The target was a SurA N-terminal domain-containing protein from Actinotalea, possibly a single domain of it.

Target sequence: MRVRTAAAVAAATTTAMLVAGCSTTPGAAAVVEGRTITQSTLDAAQQDLAPIFQGVDARTVLVGLIVAPYFLEAAAENGVAVSEEQAVEVVNQGLAESGQELPELSEGALEVLRFSLASQSLQQLEDAPAIISEVEAEIFEADVTINPRYGELDPETGQITAETLPWLHVGE

The starting design was a 66-residue helical minibinder: NENLKYLYRYLMEYFDLQSLIKEVKENGEDADEVFDRFLKRIKKTPRYEFYKDHLPEMKEVLKRAQ

The two are predicted to dock like this:
């Protein structure tokens, strides 16, 4: 291995933060305060969420997994806790209208779904600005390492613009 | 954690849009009305500056979901 990875063999496996274009910790998508979010967890979550969240990508799901514990804790502290059962119930009601049955969601998919509901509930509280500001401060102060393959998104090609999917517009 | 701050705003834009799509599809609400309520809400937040150049495209996505 020619890459100037941490000289040692094992640390070089997919250590993208030390070498250009490779994963950091083998199999990790991110590490949050010592908690590893694996690429397999991320992939399963993205696969499960795709029918529920139109156009969701791995990057969005990963950031959801990163922030979910903070939002879920804040929701519980403010009397709007979201259980896995509540999250499943909300999705099942939506899918019943389309005639689909929801298969068992992976743990990561459930966590992102709970985050989405918790965020929504928190934003409706009277003191939401103060609560969400505190949650954001905790998130931005946390020790977070993100695999470079899921790195920064260009604001010019953001998720919603007409250019969000320019590669789908062939040759023209 | 500046990359995280950017990615966080990206996350919130996606989930805001998904919430609007859900309102249109599941509640049968008019896309223009849903979008107008969203605009009134988001203009009060710092997120508006991140979203404002994306708003026409967000509305078009919402209309296609109708």
């Amino acid at each position: 291995m020619r890459v100037r990875t941490a000289a040692a063999v094992a640390a070089a496996t997919t250590t993208a933060m030390l070498v250009a274009g490779c994963s950091t910790t083998p199999g990790a998508a991110a590490v949050v305060e010592g908690r590893t979010i694996t690429q397999s967890t991320l992939d399963a979550a993205q696969q499960d969420l795709a029918p529920i969240f139109q156009g969701v990508d791995a990057r969005t799901v990963l950031v959801g997994l990163i922030v979910a514990p903070y939002f879920l804790e804040a929701a519980a502290e403010n009397g709007v806790a979201v259980s896995e059962e509540q999250a499943v119930e909300v999705v099942n009601q939506g899918l019943a209208e389309s005639g689909q049955e929801l298969p068992e969601l992976s743990e990561g998919a459930l966590e992102v779904l709970r985050f989405s509901l918790a965020s929504q509930s928190l934003q409706q509280l009277e003191d939401a600005p103060a609560i969400i500001s505190e949650v954001e401060a905790e998130i931005f102060e946390a020790d977070v390492t993100i695999n470079p393959r899921y790195g920064e998104l260009d604001p010019e090609t953001g998720q919603i613009t007409a250019e969000t999917l320019p590669w789908l517009h062939v040759g023209e | 954690n500046e990359n995280l701050k950017y990615l966080y705003r990206y996350l919130m834009e996606y989930f805001d849009l998904q919430s609007l799509i859900k309102e249109v599809k599941e509640n049968g609400e008019d896309a223009d009305e849903v979008f107008d309520r969203f605009l009134k809400r988001i203009k009060k937040t710092p997120r508006y500056e991140f979203y404002k150049d994306h708003l026409p495209e967000m509305k078009e996505v919402l209309k296609r979901a109708q």

The site was a largely hydrophobic surface, formed mainly by target helices bearing Thr60, Val63, Phe71, Phe115 and Phe140 and bordered by loops. The binder lay against it with its first helix. All structures and binding outcomes here were predicted by computation, and none was measured. Each round was compared with the best design so far, the reference, and its changes were carried forward only if they improved on it.

Round 1 made K5Y+Y8K in the first helix. Lys5 had rested on the target's Phe140, while Tyr8 had packed against Phe71, Glu136 and Phe140 and hydrogen-bonded to Glu136. The pair was predicted to be strongly deleterious. No reliable pose emerged, possibly because lysine could not replace a ring among aromatic neighbors, though neither change was tested alone.

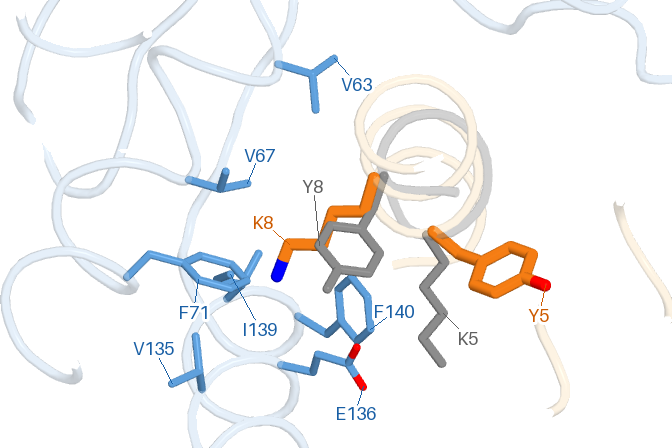
K5Y+Y8K overlaid on the reference pose near the target's Phe71, Glu136 and Phe140, with old side chains gray, new ones orange and target residues blue. The close-ups each come from a single predicted structure, whose polar contacts are dashed; a bond that most other predictions lack is treated as absent in the text.

Round 2 removed a hydroxyl from the same helix with Y14F. Tyr14 had packed only on the target's Thr60. The change was computed to be favorable and entered the reference. Phe14 touched the target's Phe53, Val56, Thr60 and Trp167, suggesting that in this setting the plain ring settled more readily among nonpolar groups.

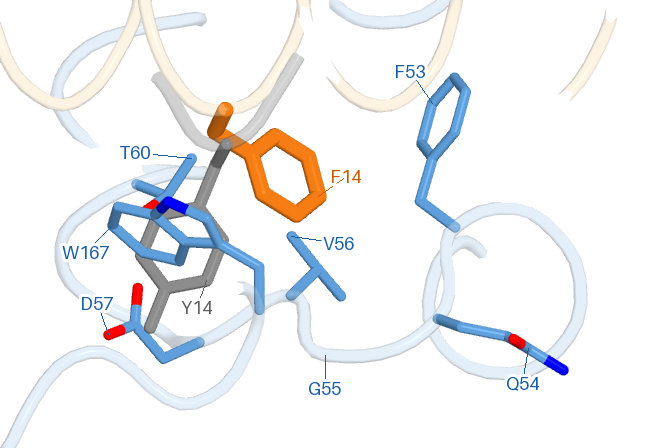
Y14F beside the target's Phe53, Val56, Thr60 and Trp167.

Round 3 tested H54E in the third helix, where His54 lay against the target's Ala162 and Leu168. It was predicted to be deleterious. Glu54 made no lasting contact, and binder hydrogen bonds to the target's Trp167 and Val170 disappeared. A carboxylate may have suited this nonpolar loop poorly.

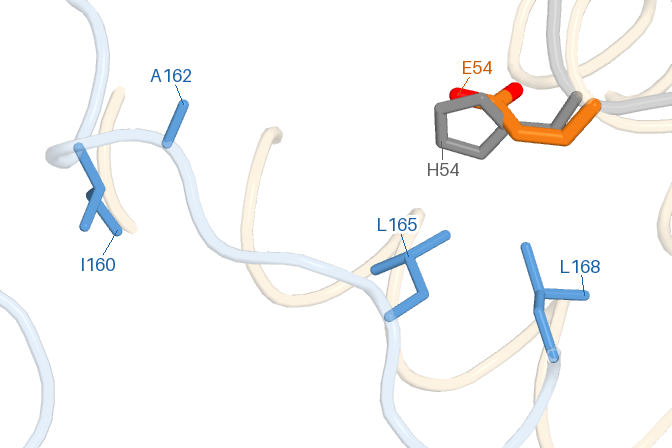
H54E near the target's Ala162, Leu165 and Leu168.

Round 4 made Y51A, shortening a third-helix residue that had no steady contact with the target. The predicted effect was neutral. Ala51 also stayed clear, so the ring probably contributed little to the interface, although some hydrogen bonds were lost elsewhere.

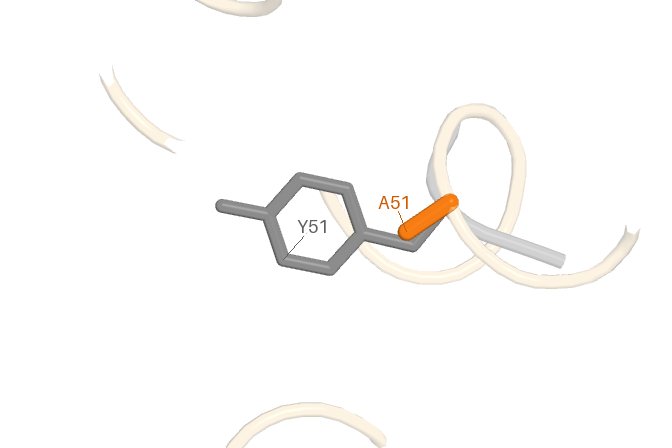
Y51A, with no target residue near enough to draw.

In round 5, F14M replaced the ring that touched the target's Phe53, Val56, Thr60 and Trp167. This was computed to be unfavorable. Met14 reached the same residues, so the cost may have lain in exchanging a flat, rigid ring for a flexible chain.

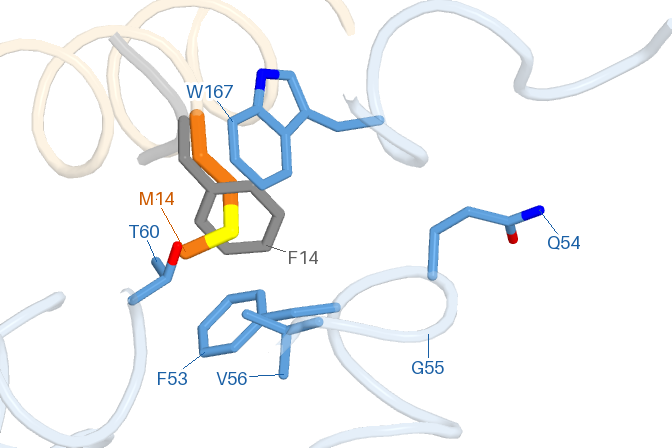
F14M among the target's Phe53, Val56, Thr60 and Trp167.

Round 6 combined L11A+H54E. Leu11, midway along the first helix, had packed on the target's Thr60, Val63, Gly64 and Phe115, and His54 on Ala162 and Leu168. Together the changes were predicted to be neutral. Ala11 kept only the target's Thr60 and Val63, and Glu54 grazed Leu165. Since H54E alone had been unfavorable, alanine apparently offset it, hinting that leucine was an imperfect fit.

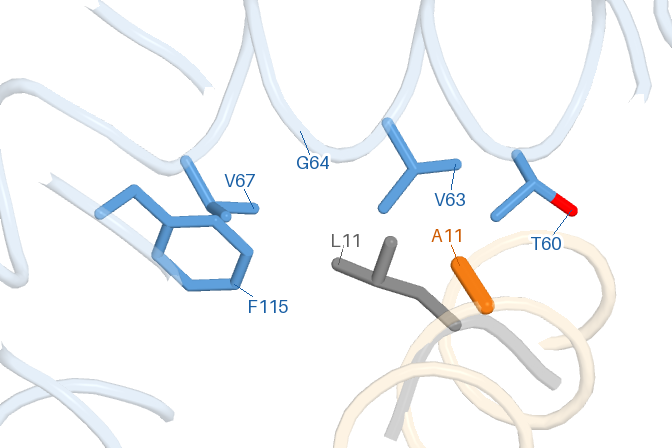
L11A facing the target's Thr60, Val63, Gly64 and Phe115.

Round 7 introduced F14K at the ring's contact with the target's Phe53, Val56, Thr60 and Trp167. The change was computed to be highly unfavorable. The binder could not be placed with confidence, plausibly because a charge had entered a largely nonpolar pocket.

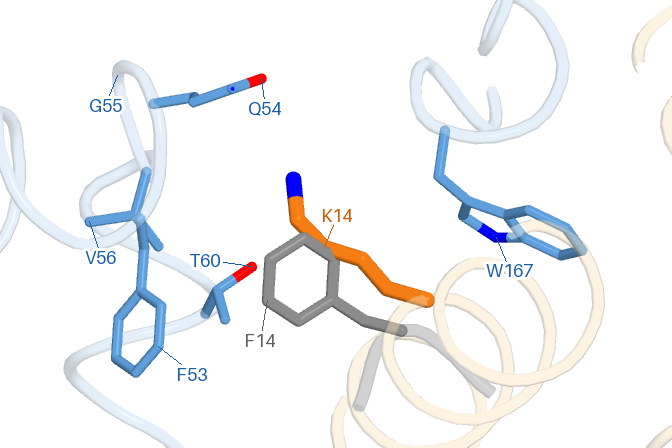
F14K near the target's Phe53, Val56 and Trp167.

Round 8 tried F14W+Q18Y. Phe14 occupied that same pocket, and Gln18, one helical turn along, touched the target's Phe53. The combination was predicted to be strongly deleterious. Trp14 added contacts with the target's Pro166 and Val170, and Tyr18 stayed on Phe53, but the binder's Tyr10 lost Ile160 and Trp167. The extra bulk, from either change or both, may have displaced the target's loop.

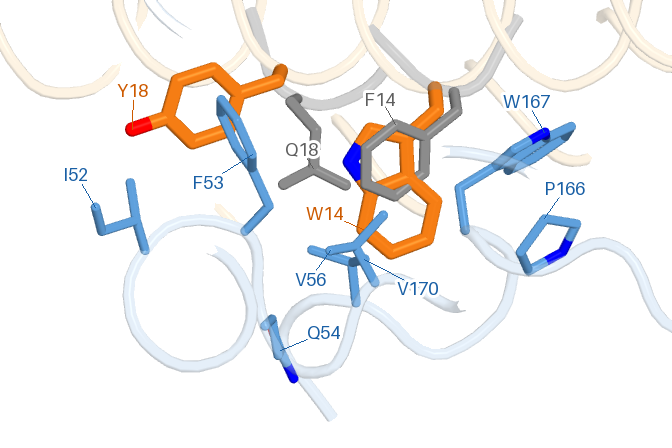
F14W+Q18Y beside the target's Phe53, Pro166, Trp167 and Val170.

Round 9 paired Y8K+M58R. Tyr8 had engaged the target's Phe71, Glu136 and Phe140, whereas Met58, in the third helix, only brushed Leu168. The computed result was highly unfavorable. As in round 1, no dependable pose was found. The shared Y8K was the likeliest cause, though it was never isolated.

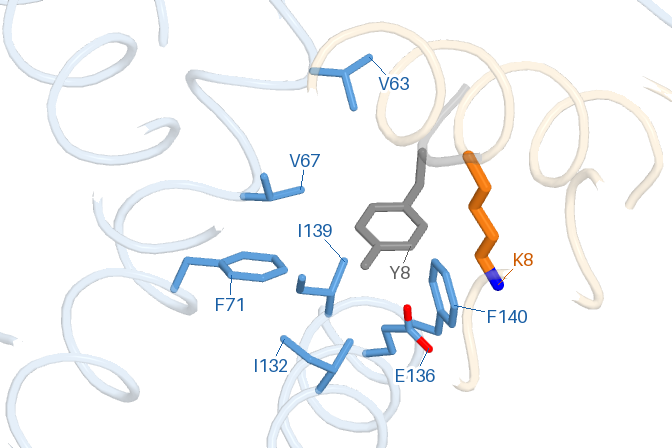
Y8K overlaid on the reference pose near the target's Phe71, Glu136 and Phe140.

Round 10 made L11W+F15N. Leu11 had lain on the target's Thr60, Val63, Gly64 and Phe115, and Phe15, a turn further on, against Phe53, Phe115 and Ser116. The pair was predicted to be deleterious. Trp11 kept all its partners but Gly64, while Asn15 barely reached the target's Ser116. Either crowding at position 11 or lost hydrophobic packing at position 15 could have been responsible.

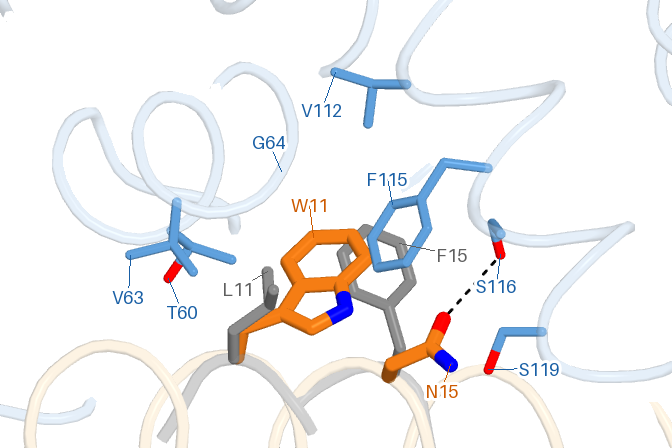
L11W+F15N near the target's Thr60, Val63, Phe115 and Ser116.

In round 11, K5W+H54Y replaced the lysine on the target's Phe140 and the histidine on Ala162 and Leu168. This was computed to be unfavorable. Trp5 still touched the target's Phe140 and Tyr54 added Thr161 and Leu165, while the binder's Glu13 traded its hydrogen bond to Trp167 for packing. These contacts offered no clear explanation.

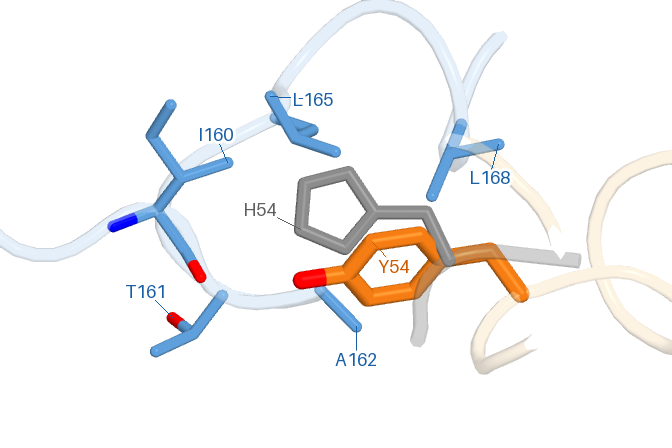
H54Y against the target's Thr161, Ala162, Leu165 and Leu168.

Round 12 tested K5G+F15G. Lys5 had met the target's Phe140, and Phe15 had met Phe53, Phe115 and Ser116. A strongly deleterious effect was predicted. Gly5 scarcely touched the target, Gly15 made no steady contact, and the binder's Tyr8 lost the target's Phe71. Besides removing packing surface, the glycines probably destabilized the helix.

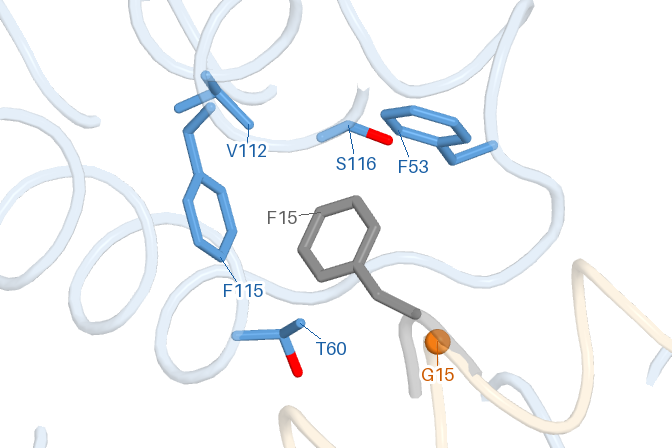
F15G opposite the target's Phe53, Phe115 and Ser116.

Round 13 changed adjacent rings with F14T+F15L. Both had touched the target's Phe53, with Phe14 also reaching Val56, Thr60 and Trp167, and Phe15 reaching Phe115 and Ser116. The pair was computed to be highly unfavorable. No credible pose remained. Threonine, small and poor at forming helices, was the more suspect change, given the earlier sensitivity of position 14.

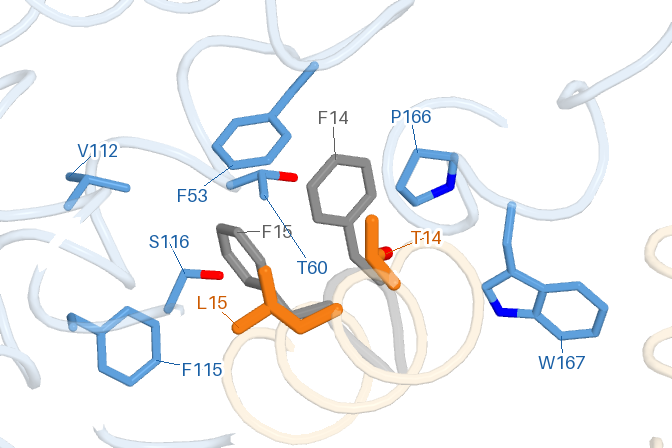
F14T+F15L near the target's Phe53, Phe115 and Trp167.

Round 14 made F15M alone, at the contact with the target's Phe53, Phe115 and Ser116. It was predicted to be neutral. Met15 gave up the target's Phe53 but kept Phe115 and Ser116, suggesting that this position needed a sizable hydrophobic group more than a ring.

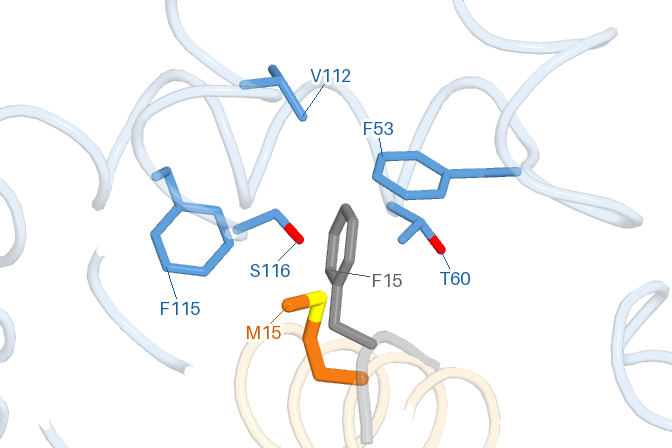
F15M beside the target's Phe53, Phe115 and Ser116.

Round 15 combined L11M+F14Y. Leu11 had packed on the target's Thr60, Val63, Gly64 and Phe115, and Phe14 on Phe53, Val56, Thr60 and Trp167. The pair was predicted to be strongly beneficial and became the reference. Met11 exchanged the target's Gly64 for Val67. Tyr14 hydrogen-bonded to the target backbone at Phe53, Gln54 and Val56 and added packing on Gly55 and Pro166.

Because F14Y restored the original residue, this design differed from the start only by L11M, which therefore accounted for its large predicted advantage over the start. The unbranched methionine may have seated the helix better, letting the tyrosine hydroxyl find partners it had lacked alongside Leu11. Phe14 was never tested with Met11.

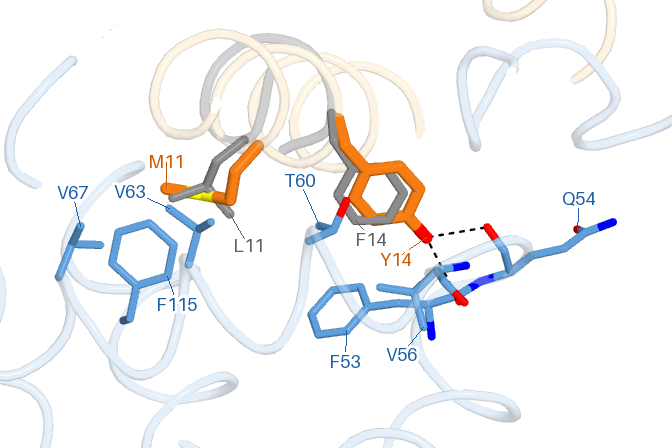
L11M+F14Y among the target's Phe53, Gln54, Val56, Val67 and Phe115.

Round 16 made L7A in the first helix, where Leu7 packed on the target's Arg59. The change was computed to be probably unfavorable. Ala7 only grazed the target's Arg59, Val63 and Ile160, and the binder's Asn3 lost its hydrogen bond to the backbone of Gly151. The leucine may have helped brace this end of the helix.

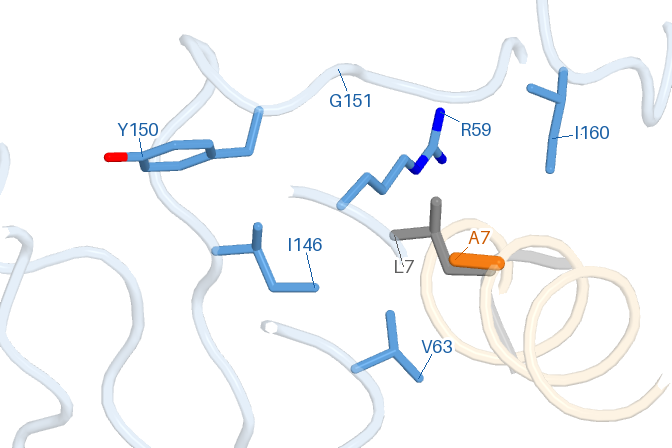
L7A near the target's Arg59, Val63, Gly151 and Ile160.

Round 17 tested L17M, at a first-helix position resting on the target's Trp167. It was predicted to be strongly deleterious. Met17 kept that contact. Elsewhere the binder's Met12 lost the target's Phe115 and Arg41 lost packing on Gln123, but other contacts formed, and these shifts did not explain so large an effect.

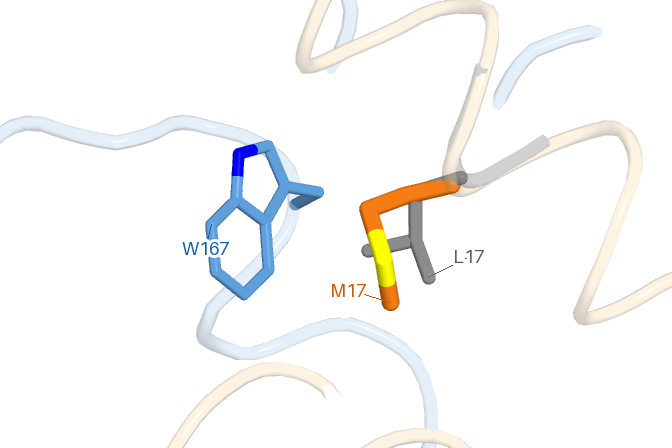
L17M against the target's Trp167.

The best design overall was that of round 15, the starting sequence with L11M, and its interface was predicted with confidence: NENLKYLYRYMMEYFDLQSLIKEVKENGEDADEVFDRFLKRIKKTPRYEFYKDHLPEMKEVLKRAQ

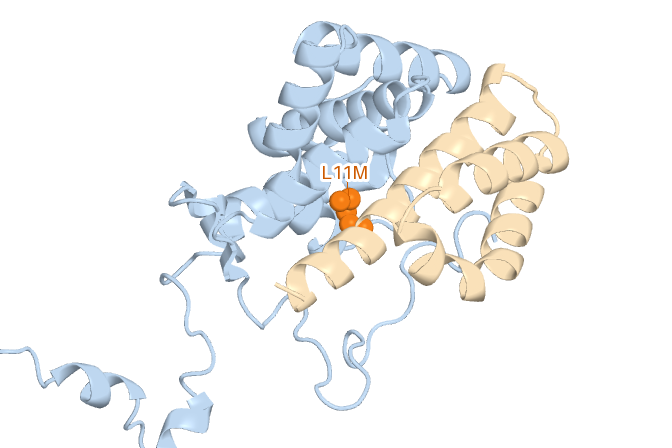
The final complex, with the target pale blue, the binder pale orange and the changed side chain, Met11, as orange spheres.

The predictions favored a binder whose first helix carried the interface through positions 8, 11, 14 and 15. At position 11 they favored methionine, reaching the target's Val63, Val67 and Phe115. Position 14 called for a six-membered aromatic ring between the target's Phe53 and Trp167: phenylalanine was preferred alongside Leu11, but the best design paired Met11 with a tyrosine bonded to the target backbone. Position 15 accepted phenylalanine or methionine against the target's Phe115. Tyr8 appeared worth keeping for its packing on the target's Phe71 and Phe140 and its hydrogen bond to Glu136, as did Leu17 and, less certainly, Leu7.

The predictions disfavored lysine or methionine at position 14 and, as a lone change, glutamate at position 54. Evidence from paired changes also argued against lysine at position 8, glycines in the first helix and larger aromatic side chains added around the interface, even where they made more contacts.